# Designing a minibinder against urea amidohydrolase

The target is urea amidohydrolase.

Target sequence: MLLTPKGYRIEMLDHHQKENLAHDLIHGFKNVSEYINGVCYETVAYVQYLLHPTKISLREMETITGKHWVEKFTTQREWTGETIPAGTALGFYRINSSGFFHFALAVGGTQIRAVNGLTLGASWAFEVNLPSVLGPRNEDGTYNYDNSKIRVYLMYL

Starting binder sequence: QSNLRDYLSPETYRRFMEVVEGLNREERAEMQEAMAELFRRGDFNDEGFQRLLEKFAEKIARRRS

Predicted starting complex, target first:
Amino acid sequence: MLLTPKGYRIEMLDHHQKENLAHDLIHGFKNVSEYINGVCYETVAYVQYLLHPTKISLREMETITGKHWVEKFTTQREWTGETIPAGTALGFYRINSSGFFHFALAVGGTQIRAVNGLTLGASWAFEVNLPSVLGPRNEDGTYNYDNSKIRVYLMYL
Amino acid sequence: QSNLRDYLSPETYRRFMEVVEGLNREERAEMQEAMAELFRRGDFNDEGFQRLLEKFAEKIARRRS
């Protein structure tokens, strides 16, 4: 168990152990809510740390909260419906509020996991098919979701 | 981000968590599809979830019997 204050700190895992845990979380053999307290941003950032421990510091894992995590993902590429490599972070951007409202982790194909995202991932137990939730892509590249237009981004550290 | 707790009573949310814990992989996929349908219909609320949770609780019970 890697939870603070009572668990092992994640810096004690070697790279092989980090990769194995990330794999298990991505594919749902383990539930991220047992490893970190947080909303959609922290849970995705946790797996991103396991995959890319040289790109996220432990101090950042301890201090960054909420949508401030988006600021670490400085490279963003619009998702156009193609398959997504497992472990890729996704951001969901609501146009009429000019901001990100949700963060998720790719399982592979067009599948994701998340927490706190309603039909875009209510809990880590669900593997979500993006086309099923979002429907067809509009001519302008947006999706109709939750009575608004959104864009989906692949998010890179 | 939106928390399901904001759409459901505490009782319904607790039941949601209990039912989800009992689902196998195939049932989780089915429930996710059913939730997406509830959302599209505008039934993402206590009444919609109570019907959905009753259906899946019965499915779990039949599988275990």

All structures here are computed, and the effects on binding are estimates from those models, untested by experiment.

1. Upon F16Y, E33D and M35Q, the complex is predicted to form far less readily than with the starting design, which remains the current lead. In that design, binder F16 in helix 1 and M35 in helix 2 both rest against target F126, while binder E33 hydrogen-bonds to target S132. The candidate has no reliable bound model. Added polarity around the target's aromatic ring may be unfavorable, but the three changes cannot be separated.

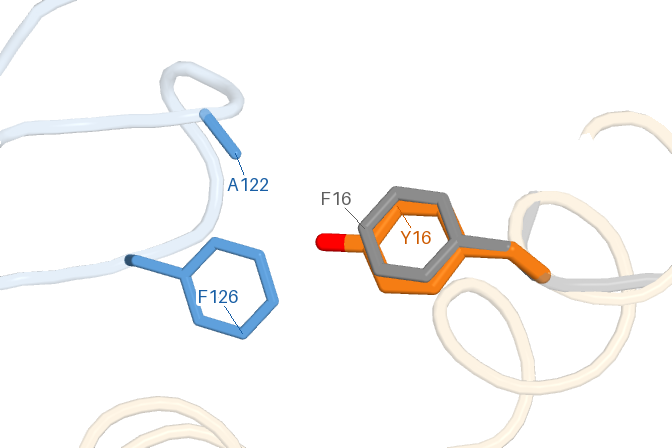
F16Y overlaid on the earlier pose near target A122 and F126, with the old side chain gray, the new one orange and target residues blue. These views use one predicted model apiece and draw its polar contacts as dashes; the text follows the consensus of the predictions, so the two can differ.

2. Applied to the current lead, S2D favors predicted binding. In the binder's N-terminal loop, serine makes a backbone hydrogen bond with target N116 and touches target L118. Aspartate instead forms a salt bridge with target R94 and lies against target F101, G117 and L118. These gains appear to outweigh the nearby negative charge of target D146. S2D is carried forward.

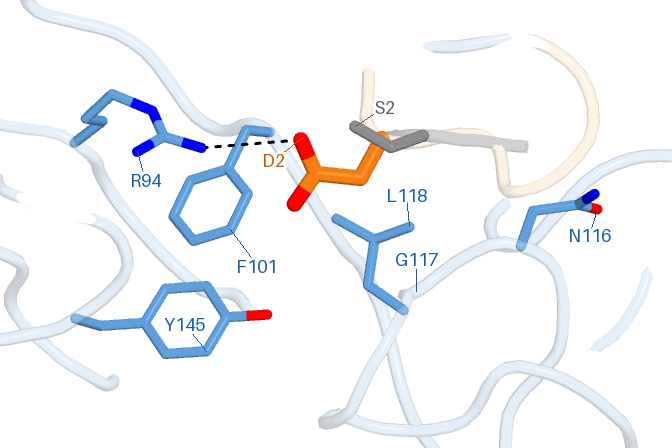
S2D with target R94, F101, N116, G117, L118 and Y145.

3. Computed affinity after N3S, G22A and R28Q stands below that of the current lead. Binder loop position 3 only grazes target N116 and L118 with either residue, and position 22 in helix 1 makes no lasting contact. In helix 2, glutamine meets target A125 as arginine does. The contacts do not explain the decline, and the changes are dropped.

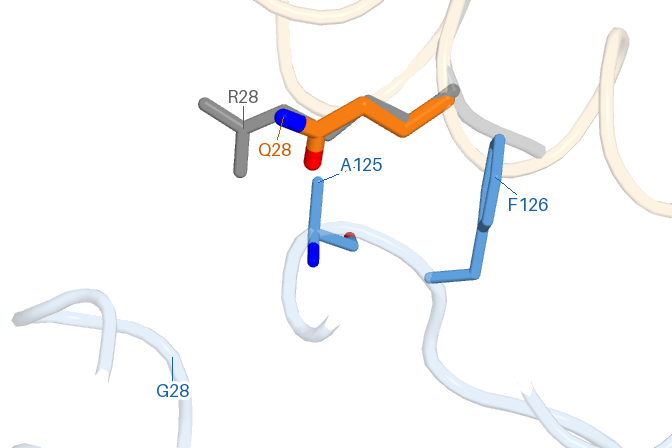
R28Q with target G28, A125 and F126.

4. Once F44L is in the sequence, affinity is expected to be far lower. Phenylalanine, in the loop after helix 2, spans target L118 and T119, whereas leucine reaches only L118. The binder also shifts, gaining contacts with target N116 while its Q1 leaves target V39 and its D2 leaves target L118. The broader ring may help seat this version of the binder, so F44 stays.

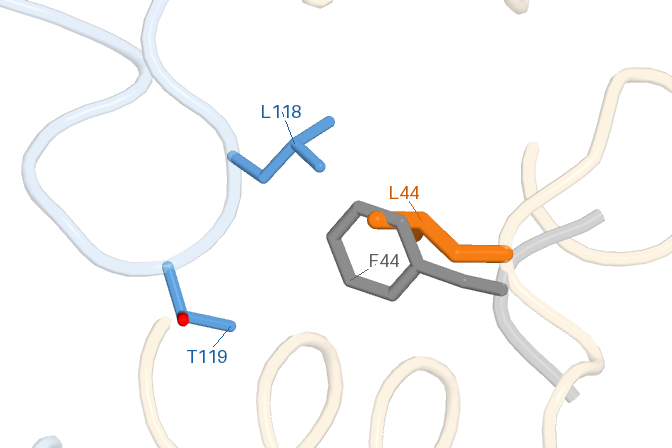
F44L with target L118 and T119.

5. Introducing F16L, R28I and M35Y is predicted to lower binding sharply. In the current lead, binder F16 and M35 contact target F126, and binder R28 lies against target A125. The candidate cannot be placed with confidence and is set aside. Shrinking one side chain beside the target ring while enlarging another plausibly spoils the fit, though no single change can be blamed.

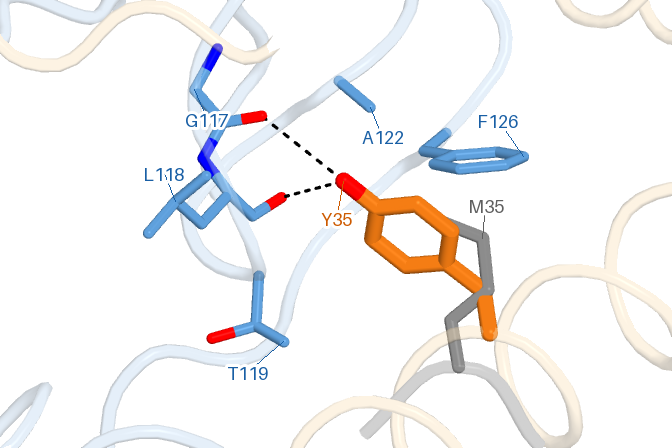
M35Y with target G117, L118, T119, A122 and F126.

6. The candidate with L4D, F16N and F39S greatly underperforms the current lead in predicted binding. Before the changes, binder L4 touches target L118, binder F16 meets target F126, and binder F39 covers target T119, Y145 and D146. Afterward, no dependable pose emerges. Small polar side chains probably remove too much nonpolar surface from the loop and both helices, and none is retained.

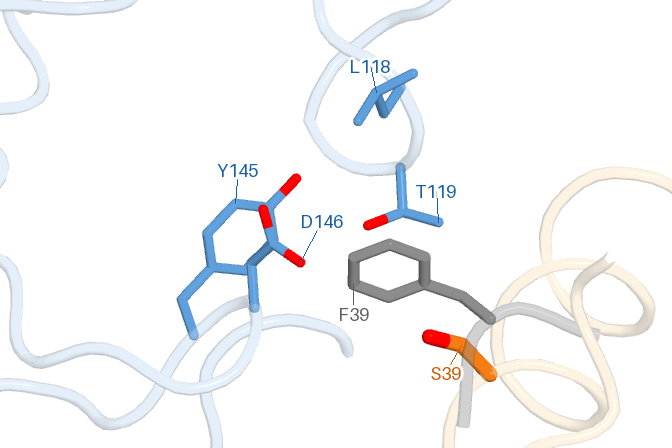
F39S overlaid on the earlier pose, with target L118, T119, Y145 and D146.

7. Upon R28W, the modeled complex forms far less readily. Arginine at this helix 2 position lies against target A125, but the tryptophan candidate has no well-defined placement. A wide, rigid indole may not fit where a flexible chain does. The current lead keeps R28.

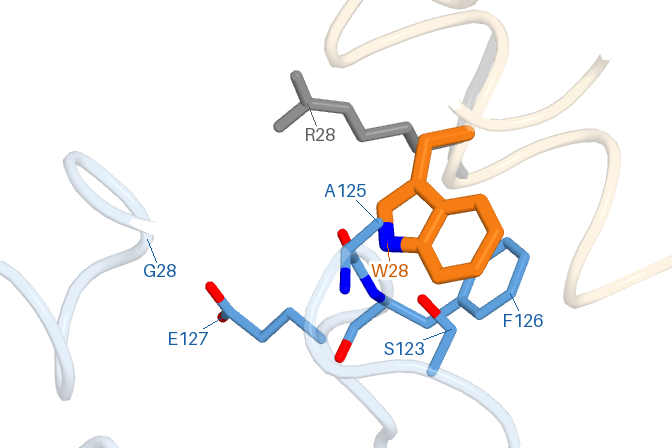
R28W overlaid on the earlier pose, with target G28, S123, A125, F126 and E127.

8. Applied to the current lead, Q1I, R28W and M31V strongly disfavor predicted binding. The original residues touch target V39, A125 and F126, respectively, and the new contacts cannot be modeled reliably. Since R28W alone causes a large loss, this candidate says little about the other two changes. All three are discarded.

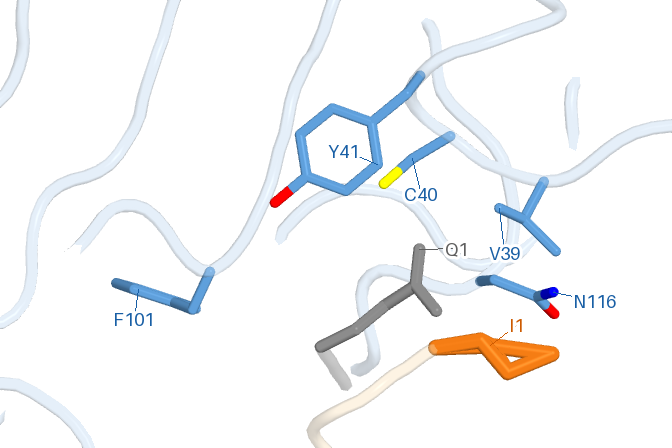
Q1I with target V39, C40, Y41, F101 and N116.

9. Predicted affinity after L4R and M35L stands far below that of the current lead, which is retained. Binder L4 originally contacts target L118, and binder M35 contacts target F126; the candidate's pose is uncertain. Arginine would bring charge to a nonpolar contact, and branched leucine may follow the ring less closely than flexible methionine. Either could contribute.

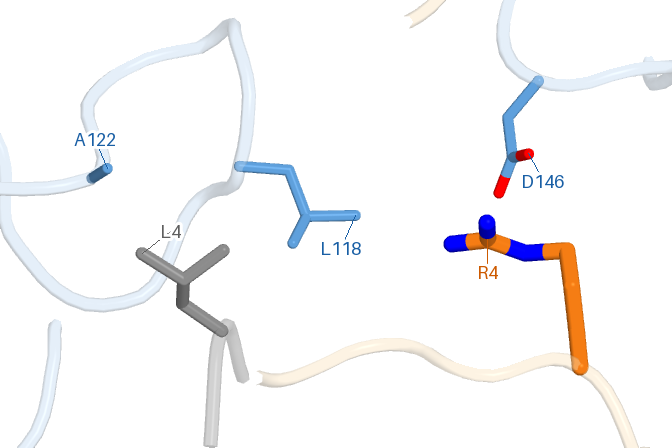
L4R overlaid on the earlier pose, with target L118, A122 and D146.

10. Once A36V and F39L are in the sequence, affinity is expected to be higher. Both lie in helix 2. Alanine scarcely reaches target T119, whereas valine packs against it, and leucine preserves phenylalanine's contacts with target T119, Y145 and D146. Among other shifts, binder F16 gains target A122 and binder R28 gains target F126, while binder F44 loses target T119. Redistributing nonpolar bulk may seat the helix better, and the pair is carried forward.

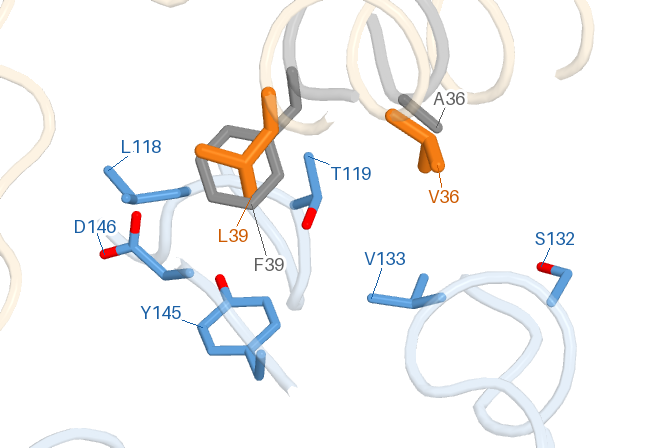
F39L and A36V with target L118, T119, S132, V133, Y145 and D146.

11. Introducing Q1S and D46E leaves predicted binding about the same. Serine gives up the terminal glutamine's contact with target Y41, and binder position 46, in helix 3, has no stable contact either way. Binder D2 loses some contacts while binder N3, L4 and Y13 gain others, which suggests that the interface can rearrange at little cost. The current lead is unchanged.

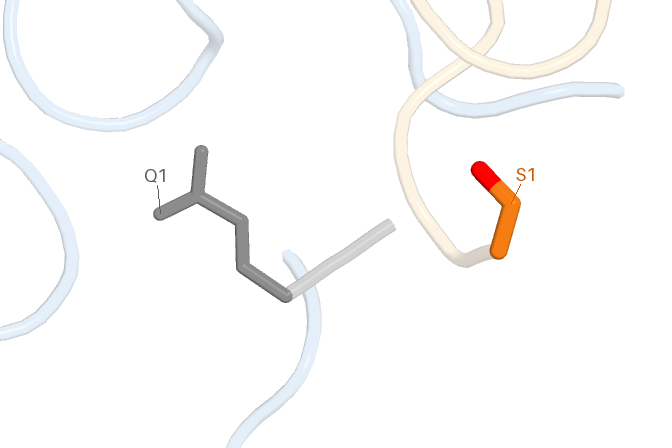
Q1S with the old binder overlaid on the new pose and no target residue near enough to draw.

12. The candidate with N3S, Y7R and R28V outperforms the current lead in predicted binding. In the N-terminal loop, arginine keeps tyrosine's contact with target L118 and adds a salt bridge to target D146, despite the nearby positive charge of target R94. Serine gives up asparagine's hydrogen bond to target N116, but binder L4 gains one through its backbone and settles against target L118 and A122. Valine at position 28 keeps contact with target F126 while releasing target A125. The new charge pair and the reseated loop are plausible sources of the gain. All three changes are carried forward.

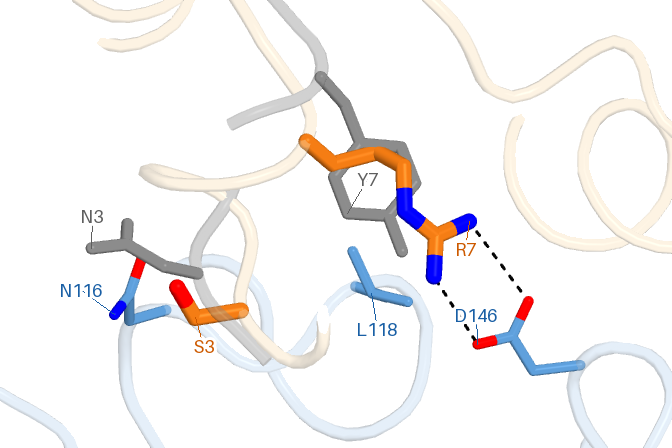
Y7R and N3S with target N116, L118 and D146.

13. Upon D2S, V36I and F44L, the complex is predicted to form about as readily as with the current lead, which stays. Serine trades the salt bridge to target R94 for a hydrogen bond, and isoleucine extends beyond target T119 to S132 and V133. Leucine keeps the contact with target L118. F44L may cost less than in candidate 4 because binder F44 no longer touches target T119, or the isoleucine may offset a loss.

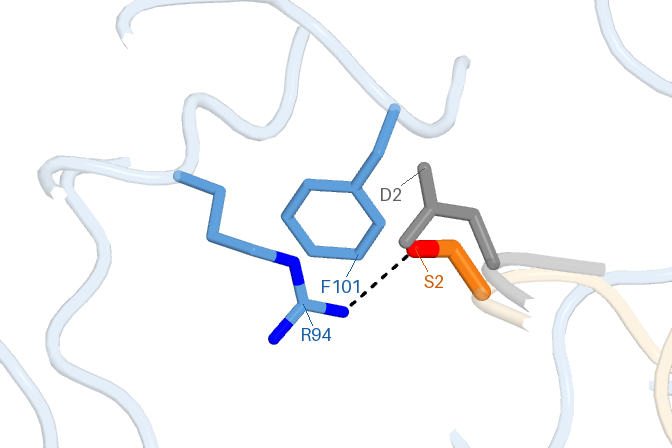
D2S with target R94 and F101.

14. Applied to the current lead, L39Q is roughly neutral for predicted binding. Glutamine retains leucine's packing against target T119 and Y145, loses target D146 and adds a hydrogen bond to target T119. This partly polar patch seems to accept either kind of side chain. The current lead keeps L39.

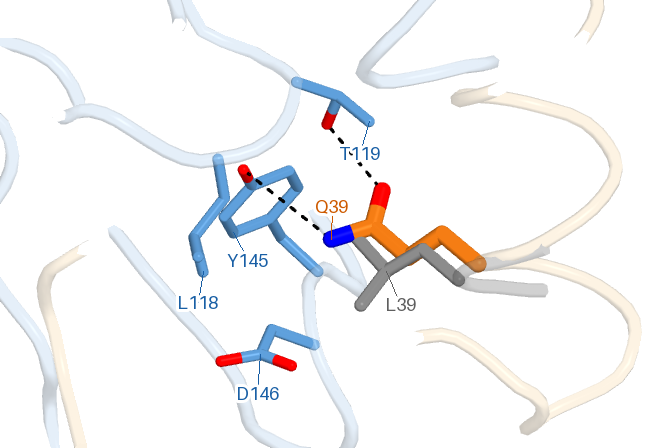
L39Q with target L118, T119, Y145 and D146.

15. Modeled affinity after L4Q and F44L stands below that of the current lead. Binder L4 hydrogen-bonds through its backbone to target N116 and nestles against target N116, L118 and A122. Glutamine still touches target L118 but bonds instead to target Y145, and binder D2 loses its salt bridge to target R94. Position 44 contacts target L118 either way. Displacement of the N-terminal loop is a likely cause, although F44L may contribute, and neither change is kept.

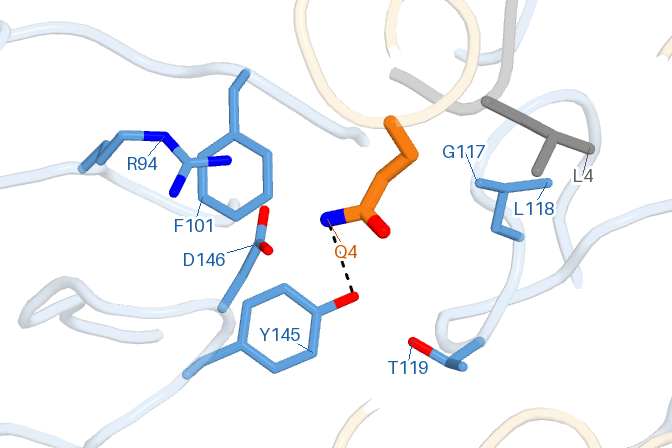
L4Q with the old binder overlaid on the new pose, near target R94, F101, G117, L118 and Y145.

16. Once R7Y is in the sequence, affinity is expected to be lower. Tyrosine preserves the contact with target L118 but replaces the salt bridge to target D146 with a hydrogen bond. Binder L4 and R5 also each lose a backbone hydrogen bond to target N116. This reversal isolates one change from candidate 12 and supports a contribution from arginine, probably through charge pairing and loop positioning. R7 stays.

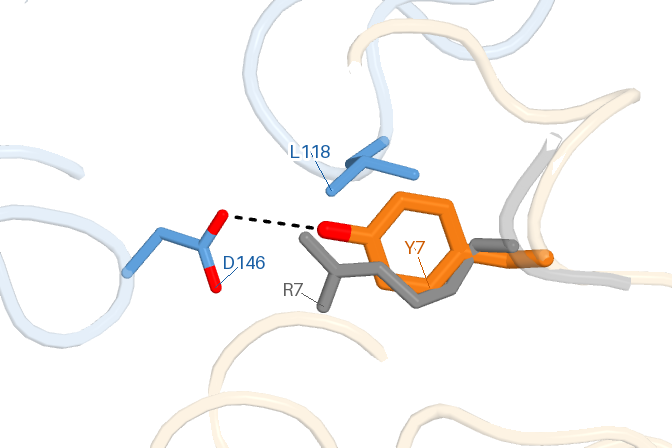
R7Y with target L118 and D146.

17. Introducing S3R, V28K and Q32H lowers predicted binding. Arginine reaches target N116, which serine only brushes, and lysine adds target A125 to valine's contact with target F126. In helix 2, histidine keeps glutamine's hydrogen bond to the backbone of target T119 and adds target V128. However, binder L4 loses target L118 and binder M35 loses target A122. Those nonpolar contacts may be worth more than the additions, and the candidate is dropped.

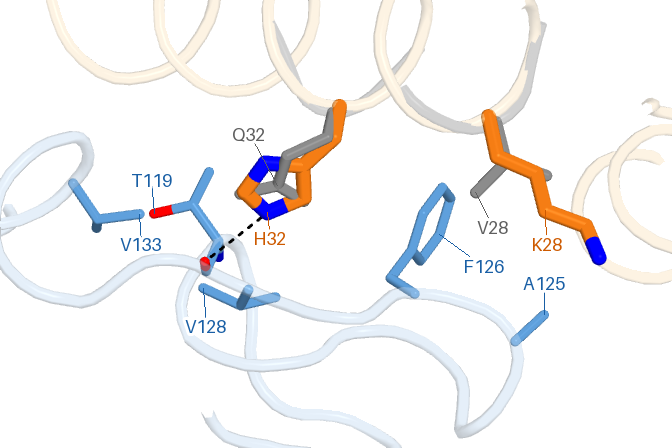
Q32H and V28K with target T119, A125, F126, V128 and V133.

18. The candidate with S3D and F16Y roughly matches the current lead in predicted binding. Aspartate makes fuller contact with target N116 than serine does. Tyrosine stays against target F126, gives up target A122 and hydrogen-bonds to target S123. Meanwhile, binder L4 and R5 lose backbone hydrogen bonds to target N116, so gains and losses may cancel. The result suggests that F16Y need not be the cause of the loss in candidate 1. Neither change is adopted.

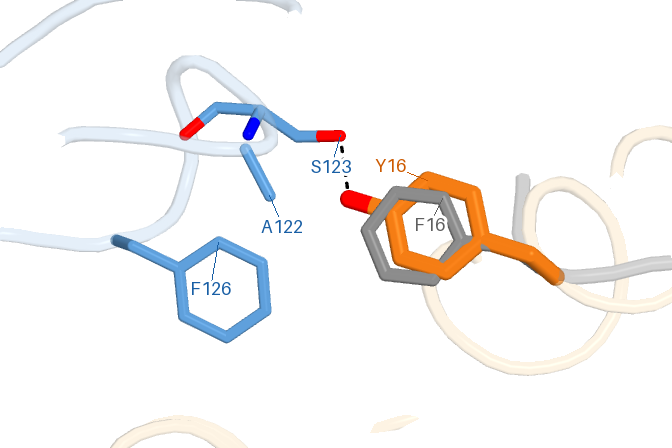
F16Y with target A122, S123 and F126.

The best design overall is candidate 12, which carries S2D, N3S, Y7R, R28V, A36V and F39L. Its predicted binding is far better than that of the starting design, and its interface is modeled with confidence.

Final sequence: QDSLRDRLSPETYRRFMEVVEGLNREEVAEMQEAMVELLRRGDFNDEGFQRLLEKFAEKIARRRS

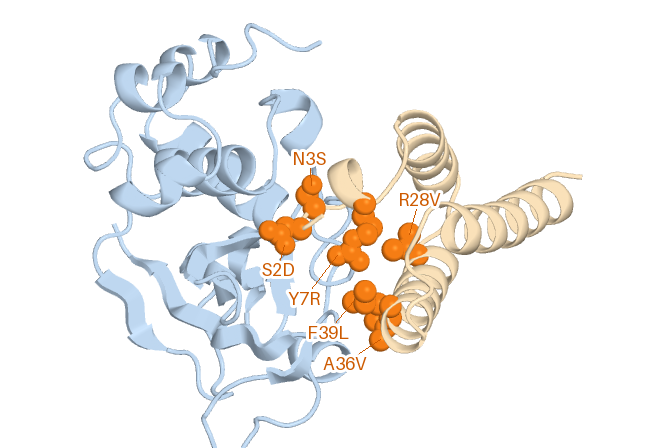
The whole final complex, with the target pale blue, the binder pale orange and the side chains that differ from the start as orange spheres.

For this target, the predictions favor a nonpolar cluster around target F126, supplied by binder F16, V20, V28, M31 and M35. Beside it, binder Q32 hydrogen-bonds to the backbone of target T119, and binder V36 and L39 pack against that same residue. Position 39 also accepts glutamine, while tyrosine at 16 and isoleucine at 36 are tolerated in the combinations tried.

In the N-terminal loop, the predictions favor complementary charges, with binder D2 facing target R94 and binder R7 facing target D146. Between them, binder L4 offers its backbone to target N116 and a nonpolar side chain to target L118 and A122. Phenylalanine is the safer choice at binder position 44, also against target L118. The models argue against tryptophan at position 28 and, less directly because other changes accompany them, against polar or charged residues at position 4 and against replacing several side chains around target F126 at once.